The target is antibiotic biosynthesis monooxygenase from sordariomyceta.

Target sequence: MASTTTTTTTTKSGEPERALPNFYQMPGSATVFLEEAKVDVHAITIINTFVLKSSNEAELFLENWQRDSDFMRKQYGMLSTQLHRALGEASNMFVNVTQWESTKAFREAFHNPEFQMHLKNFPAGTHVYPVLLKKIAMPNACTA

Starting nanobody, numbered sequentially along the chain: EVQLVESGGGLVQAGGSLRLSCVASGITLRGNFLAWYRQPPGNERDWVATILLDVTDYADSVKGRFTVSRDNAKNTLYLQMNSLEPEDTATYYCWDLQNAIWGQGTLVTVSS

Backbone model:
């Protein structure tokens, strides 16, 4: 079957307006997030730190987030999501904190092509630093 | 123009092997989120294998039998398929998520 070429909206300079973010390993994490997703772990937190090319892309980022959120919240095992923006005038950093039932649920959603198409809607030049986490219980400080 | 072109499909007997190639033009595959999917006759596309940040991952049904790899010098994504079974019969597509483009597909038929 012949593939359909995806039409990309471009800026005045001819660069695409939306793209897949560039994935980076978060400093201090032991492995790339996709490797961590292979191990079955329950009740995980996934934190995505997004750094936009500049604050000028924030409106596009938020518009895309709003459109994509209904789809993302329907994924099996997606429990909650909360988007944050770094404080400070004109900041270009956002942090999304999500709770997932398990790494298996996340891995299954991640490899769905429809899920992947939502990943391409970020403003061009966005960097993302995903990390998968589990809660740690510390006596008299926090619970798991 | 950006294109992905698969090749290497064909008819093979169960237990056999094939190597699929996906050659990119108009783009570079280095560092891209790349995958293989397959569509069995009359069914939806199923995920087969992914390569991202040089990490590979496989669907349970093909793990241990299939290997995905990339040759950056040839701008080509490969899928080595060993120990083929009739249920592996499908049209195989390469997928470049970075550019949101599918290849045209190559048919693999595994006969018993």
């Amino acid at each position: 079957m012949a593939s359909t070429t995806t039409t990309t909206t471009t800026t005045k300079s001819g660069e695409p307006e939306r793209a897949l973010p560039n994935f980076y390993q978060m400093p201090g994490s032991a492995t790339v997030f996709l490797e961590e997703a292979k191990v079955d772990v329950h009740a995980i937190t996934i934190i995505n730190t997004f750094v936009l090319k500049s604050s000028n892309e924030a409106e596009l980022f938020l518009e895309n987030w709003q459109r994509d959120s209904d789809f993302m919240r329907k994924q099996y095992g997606m429990l909650s999501t909360q988007l944050h923006r770094a404080l400070g005038e004109a900041s270009n950093m956002f942090v999304n904190v999500t709770q997932w039932e398990s790494t298996k649920a996340f891995r299954e959603a991640f490899h769905n092509p429809e899920f992947q198409m939502h990943l391409k809607n970020f403003p061009a030049g966005t960097h993302v630093y995903p990390v998968l986490l589990k809660k740690i219980a510390m006596p008299n400080a926090c619970t798991a | 123009e950006v294109q992905l072109v698969e090749s290497g499909g064909g008819l093979v007997q169960a237990g056999g092997s094939l190597r699929l190639s996906c050659v990119a033009s108009g783009i570079t595959l280095r560092g891209n989120f790349l995958a293989w999917y397959r569509q069995p006759p009359g069914n939806e596309r199923d995920w087969v294998a992914t390569i991202l940040l040089d990490v590979t991952d496989y669907a349970d049904s093909v793990k241990g039998r299939f290997t995905v790899s990339r040759d950056n010098a040839k701008n080509t994504l490969y899928l080595q398929m060993n120990s083929l079974e009739p249920e592996d019969t499908a049209t195989y597509y390469c997928w470049d998520l970075q550019n949101a483009i599918w290849g045209q597909g190559t048919l693999v038929t595994v006969s018993s």

All structures, and all verdicts on whether a mutation strengthened, weakened or preserved binding, were computed rather than measured.

## Variant 1: D57E

The binder bearing D57E was predicted to stick to the target far worse than its parent, the starting design. In CDR2, D57 had packed against target K38 and R107, forming a salt bridge with R107 and a hydrogen bond with H111. The variant could not be placed reliably on the target. Glutamate keeps the charge but adds a methylene, which suggests that reach mattered here. The mutation was dropped.

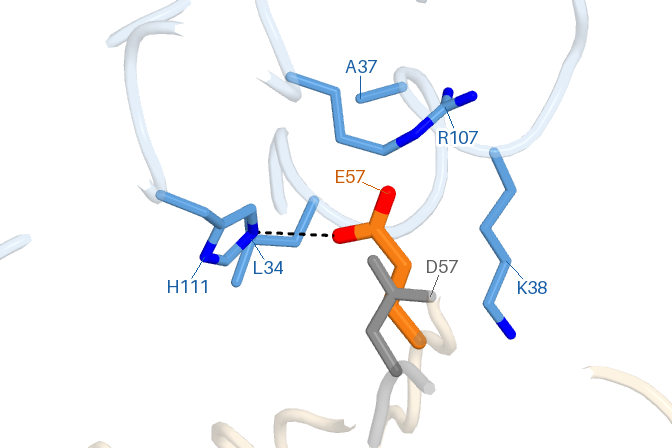
Close-up of D57E, with the old side chain gray, the new one orange, and target residues including K38, R107 and H111 blue. In every panel, a dashed line is a polar contact in that particular model; the text counts only contacts that most of the models share.

## Variant 2: F33Y+L52M

The F33Y+L52M variant showed improved predicted binding and became the parent. In CDR1, Y33 kept the phenylalanine's contacts with target F110 and Q116, and added packing and a hydrogen bond to H111. In CDR2, M52 touched target F33 and L34 as leucine had, and also reached F23.

The pose shifted, and among other changes binder D60 gained a salt bridge to target K104 while binder D57 lost its hydrogen bond to H111. This comparison alone could not assign credit to either mutation.

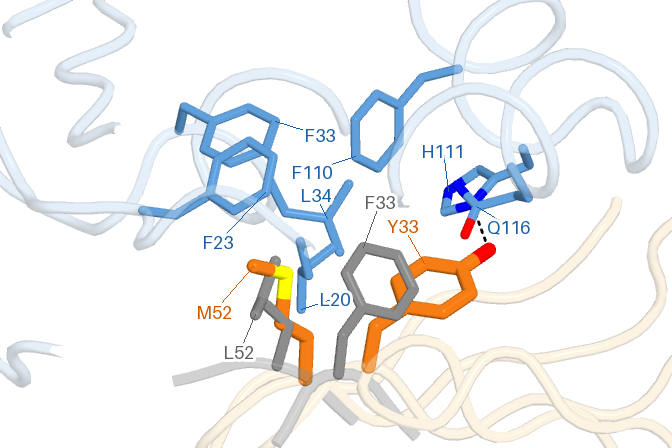
F33Y+L52M among target residues including F23, F33, L34, F110, H111 and Q116.

## Variant 3: Q98N

Following Q98N, the binder was expected to hold the target about as tightly as the parent. The shorter amide in CDR3 still lay against target L20, so that contact apparently did not need glutamine's full length. Binder M52 lost its contacts with target F23 and F33 at no evident cost. The parent was kept.

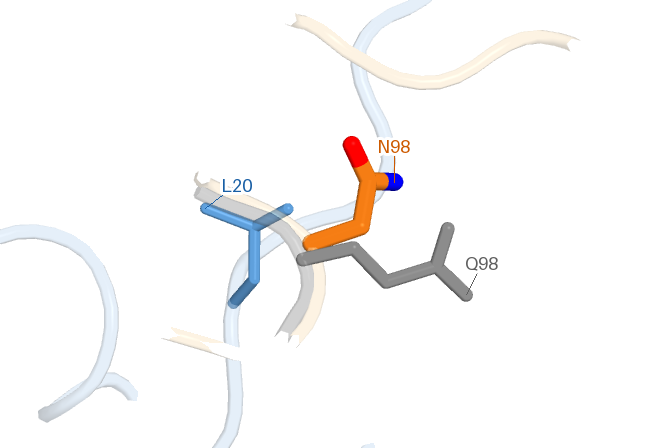
Q98N beside target L20.

## Variant 4: V55G+D57F

Next to the parent, the V55G+D57F variant was predicted to bind far worse, and it was discarded. In CDR2, V55 had rested on target V32 and E35, while D57 met K38 and paired with R107. No dependable pose emerged for the variant. Removing valine's packing surface or exchanging the carboxylate for a bulky ring could each have done harm, but their effects were not separated.

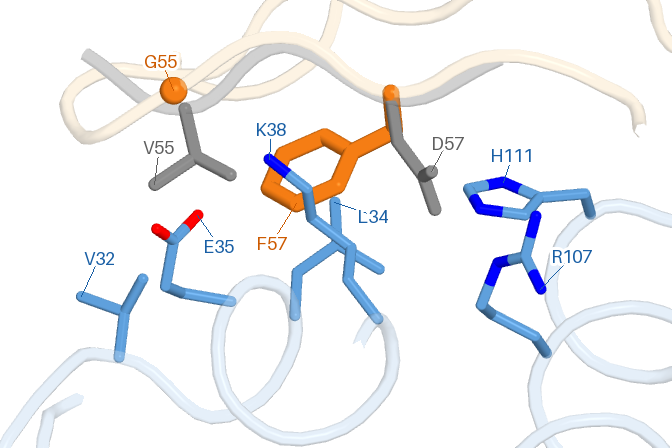
V55G+D57F laid onto the parent's pose, near target V32, L34, E35, K38, R107 and H111.

## Variant 5: R30S

For predicted binding, R30S was a probable wash. Neither arginine nor serine at this CDR1 position made a lasting contact with the target, which may be why losing a positive charge mattered little. A few contacts changed elsewhere, including a hydrogen bond gained between binder D57 and target H111 and one lost between binder W95 and target Q116. R30 stayed.

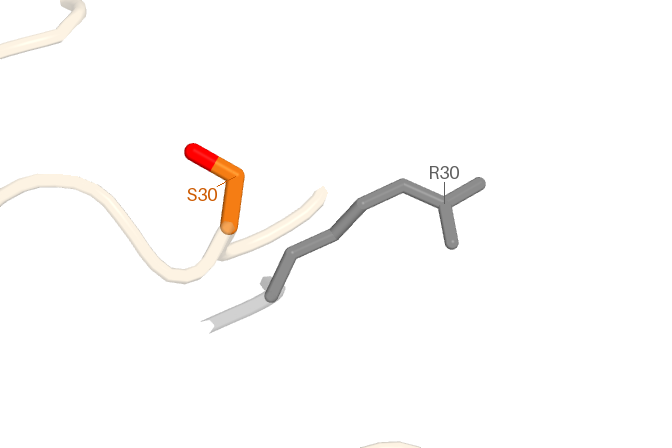
R30S, with no target residue close enough to be drawn.

## Variant 6: L53G+D57S

There was reason to expect that L53G+D57S made binding weaker, and the pair was not kept. In CDR2, L53 had only grazed target V32, and glycine made no steady contact. S57 brushed target K38 and H111 but lacked aspartate's salt bridge to R107, and the neighbouring binder Y58 lost its backbone hydrogen bond to that arginine. A loosened hold on R107 is a plausible cause, though L53G may have contributed.

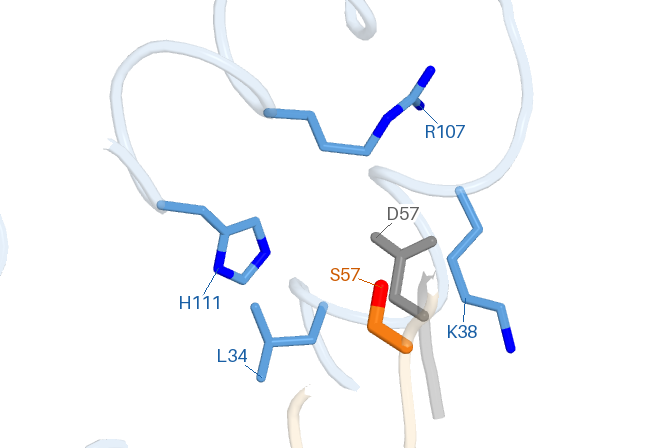
The D57S mutation with target L34, K38, R107 and H111.

## Variant 7: T56G

The binder bearing T56G was modelled as sticking to the target about as well as the parent. This CDR2 residue hydrogen-bonded to target K38 through its backbone, and glycine preserved the bond, suggesting that the threonine side chain was dispensable. Elsewhere, contacts gained by binder M52 and D57 accompanied losses at binder W95 and W102. The parent remained unchanged.

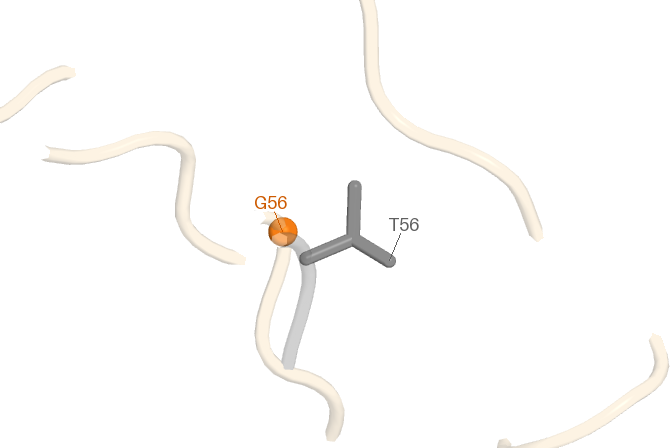
T56G, with no target residue near enough to appear.

## Variant 8: T56P

The T56P variant showed reduced binding in the prediction and was set aside. Proline also kept the backbone hydrogen bond to target K38. Binder W95 lost its hydrogen bond to target Q116, and binder W102 its contact with M117, but both losses had been tolerated with glycine. The contacts therefore did not explain the decline. One possibility is that proline's ring constrained the backbone unfavorably.

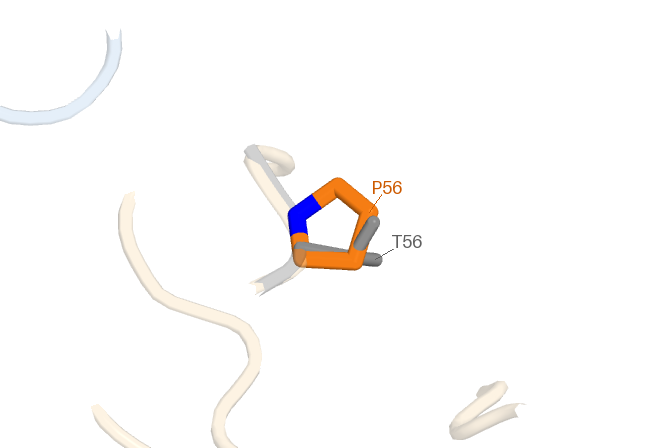
T56P, with no target residue within drawing range.

## Variant 9: Y33F

Following Y33F, the binder was predicted to grip the target more tightly, and it became the parent. Without its hydroxyl, the ring left target F110, H111 and Q116 and settled against L20 and F23. Binder M52 gained target F110 while losing target F33, and binder L53 gained F23 and L34. This nonpolar packing may have outweighed the loss of the tyrosine's hydrogen bond and binder D60's salt bridge.

The reversion left L52M as the only difference from the starting design, so the predicted gain up to this point belonged to methionine. Undoing half of a successful pair can reveal which mutation was useful.

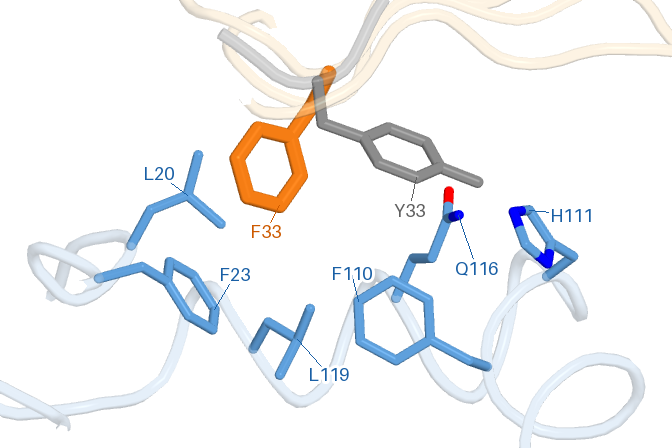
Y33F among target residues including L20, F23, F110, H111 and Q116.

## Variant 10: L53M

Compared with the parent, the L53M variant was computed to bind about equally well. Leucine had touched target F23, V32 and L34, and methionine kept the last two while trading F23 for target F33. Other contacts came and went around the interface. This hydrophobic patch seemed to accept either nonpolar side chain, and L53 was retained.

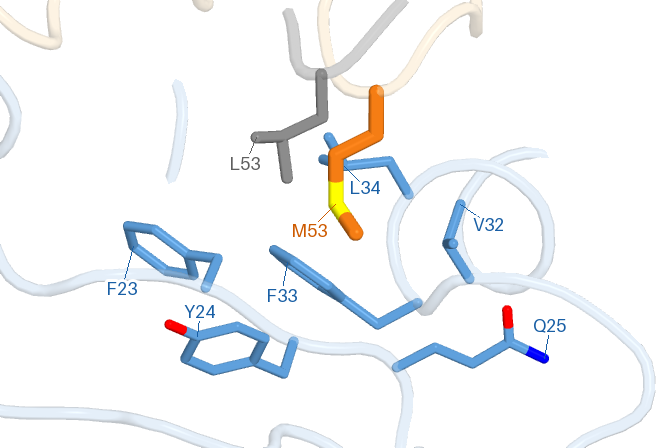
L53M near target residues including F23, V32, F33 and L34.

## Variant 11: D57T

D57T was a probable impairment to modelled binding and was not carried forward. Threonine still leaned on target K38 but, being neutral, could not replace the salt bridge to R107. Some packing by binder T50, M52 and L53 also disappeared, although contacts formed elsewhere. Together with D57E, this single mutation suggested that the position needed both a negative charge and a short side chain.

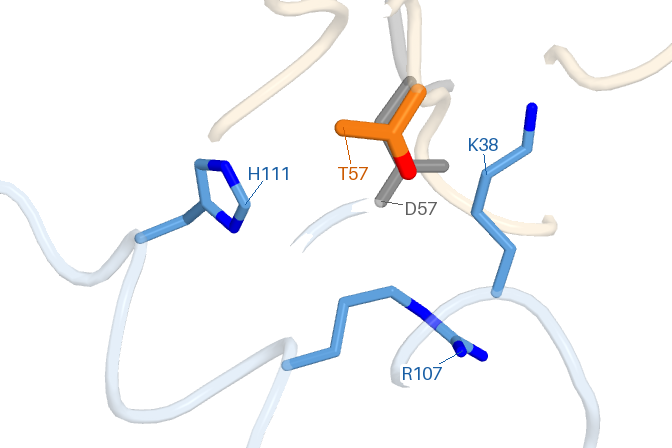
D57T with target K38, R107 and H111.

## Variant 12: V55R

There were grounds to expect much weaker binding with V55R, so valine stayed. It had nestled against target V32, L34 and E35, whereas the arginine variant had no trustworthy pose. The nearby E35 might look like an inviting salt-bridge partner, but a long, charged side chain probably fitted poorly where a small nonpolar one had sat.

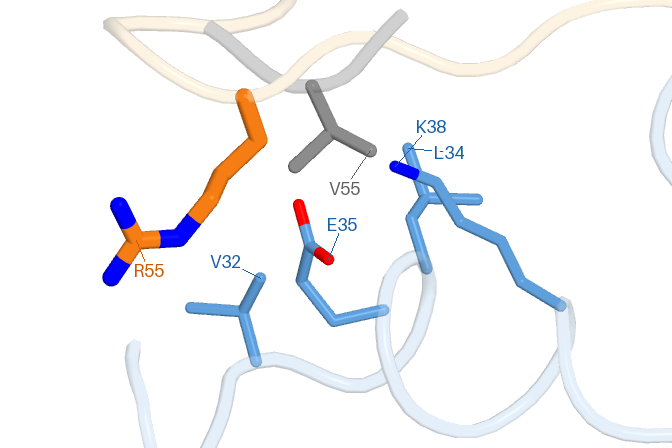
V55R with target V32, L34, E35 and K38.

## Variant 13: T50Y+D57G

The binder bearing T50Y+D57G was predicted to adhere far worse than the parent and was rejected. In CDR2, T50 had both touched and hydrogen-bonded to target H111, while D57 engaged K38 and R107. The variant's placement was too uncertain to assign contacts. Glycine necessarily removed the salt bridge, and tyrosine may have crowded H111, but the pair could not show how position 50 would respond alone.

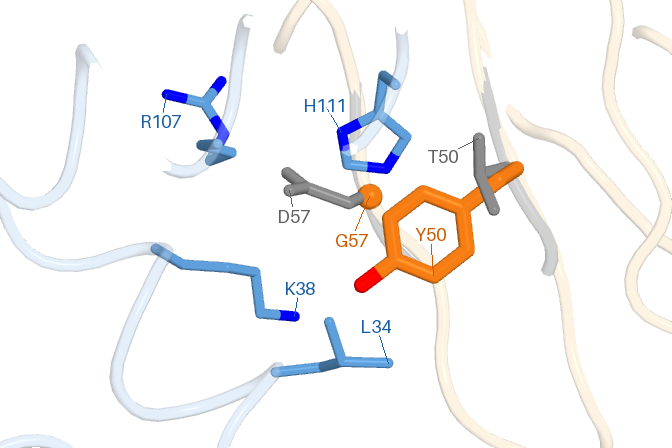
T50Y+D57G laid onto the parent's pose, with target L34, K38, R107 and H111.

## Variant 14: T50L

The T50L variant showed better computed binding and became the parent. Leucine gave up threonine's hydrogen bond to target H111 but still packed against that residue. Binder Y37, in the framework, gained a hydrogen bond to target Q116, and binder W95 gained contact with P113. A histidine ring offers a packing surface as well as polar atoms, and leucine may have used that surface better or helped its neighbours settle.

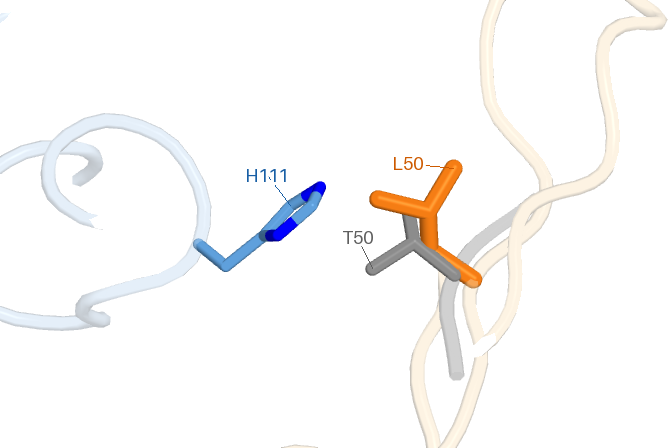
T50L beside target H111.

## Variant 15: F33L

Following F33L, the binder was expected to bind about as tightly as the parent. In this parent, binder F33 no longer held any steady target contact. Leucine reached target F110 and Q116, and binder D57 recovered its hydrogen bond to H111. These added contacts brought no clear predicted benefit, so phenylalanine was kept.

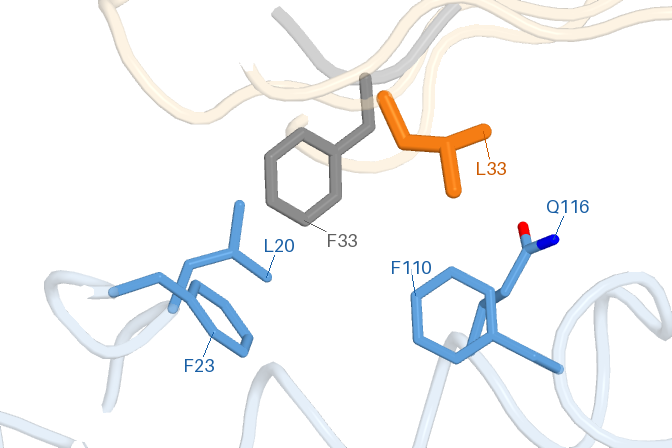
Binder mutation F33L with target L20, F23, F110 and Q116.

## Variant 16: L97F

Set against the parent, the L97F variant was predicted to bind far worse, and it was dropped. In CDR3, L97 had fitted among target L20, Q116, M117 and K120, with a backbone hydrogen bond to K120. With phenylalanine, no convincing pose was found. Both residues are hydrophobic, so the likelier problem was accommodating a larger, rigid ring among so many neighbours.

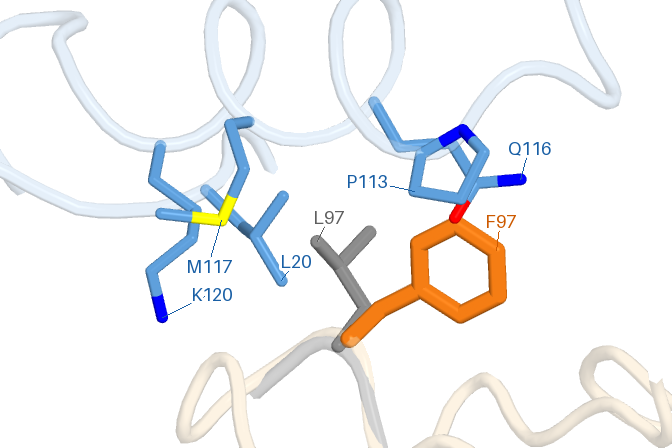
L97F laid onto the parent's pose, with target L20, P113, Q116, M117 and K120.

## Variant 17: V55I

The prediction for V55I was a probable large loss of binding, and the parent stood. Valine had contacted target L34 and E35, whereas isoleucine contacted V32 and L34. Binder Y37 lost its hydrogen bond to target Q116 and binder L53 its packing on F23, although binder D57 and D60 gained polar contacts. These exchanges did not readily explain so large a drop. Taken with V55R, the result hinted at little room for anything larger than valine.

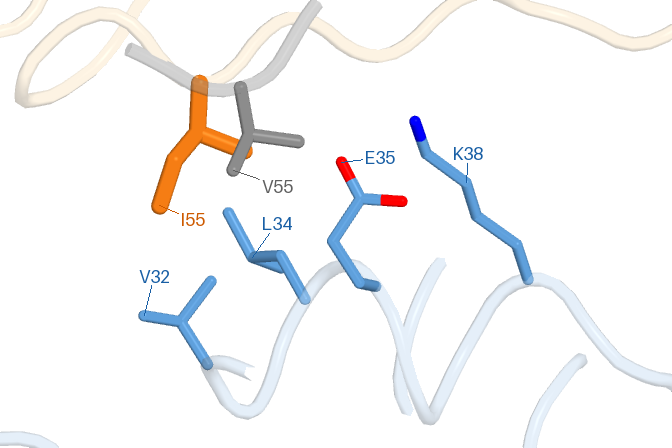
V55I with target V32, L34, E35 and K38.

## Variant 18: N99Y

There was reason to expect that N99Y weakened binding, and it was not adopted. Asparagine and tyrosine at this CDR3 position both only skimmed target K120. The adjacent binder Q98 lost its contact with target L20, while binder D57 gained a hydrogen bond to H111. The ring may have disturbed the loop without adding useful packing of its own.

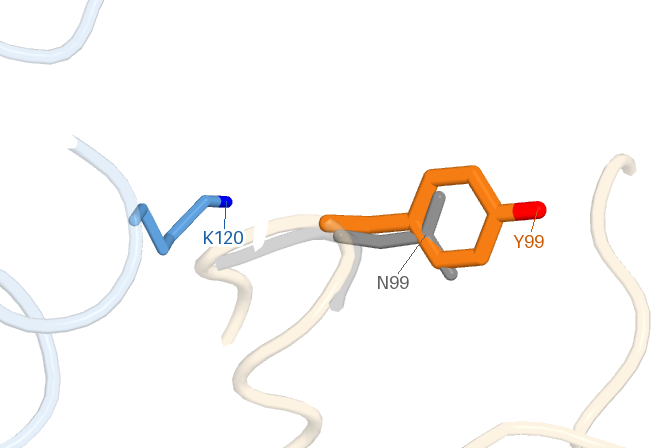
N99Y beside target K120.

## The resulting design

The best design was variant 14, which carried T50L+L52M relative to the start. It was predicted to bind far better than the starting nanobody, with a confidently modelled interface.

Final sequence: EVQLVESGGGLVQAGGSLRLSCVASGITLRGNFLAWYRQPPGNERDWVALIMLDVTDYADSVKGRFTVSRDNAKNTLYLQMNSLEPEDTATYYCWDLQNAIWGQGTLVTVSS

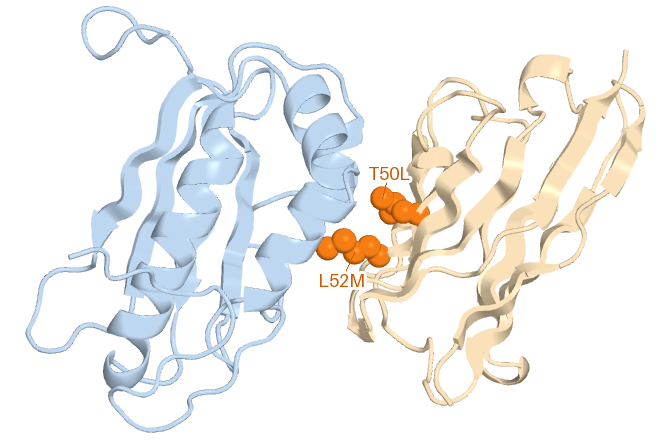
The whole final complex, with the target pale blue, the binder pale orange and the side chains of T50L+L52M as orange spheres.

## What the target wants from a binder

The predictions favor nonpolar CDR2 side chains of well-matched size: leucine at 50 against target H111, methionine at 52 against F23, L34 and F110, leucine or methionine at 53 near V32, and valine at 55 against L34 and E35. Beside them, they favor aspartate at 57 for the salt bridge to target R107, flanked by backbone hydrogen bonds from binder 56 to K38 and binder 58 to R107.

In CDR3, they favor keeping leucine at 97 among target L20, Q116, M117 and K120. Binder Y37, W47, W95 and W102 supplied aromatic contacts along target H111, P113, Q116 and M117, though none was mutated. Binder positions 30, 33 and 98 tolerated some change.

The predictions argue against lengthening or neutralizing the binder's D57, enlarging V55 even by one carbon, placing proline at 56, or introducing an aromatic ring at 97 or 99.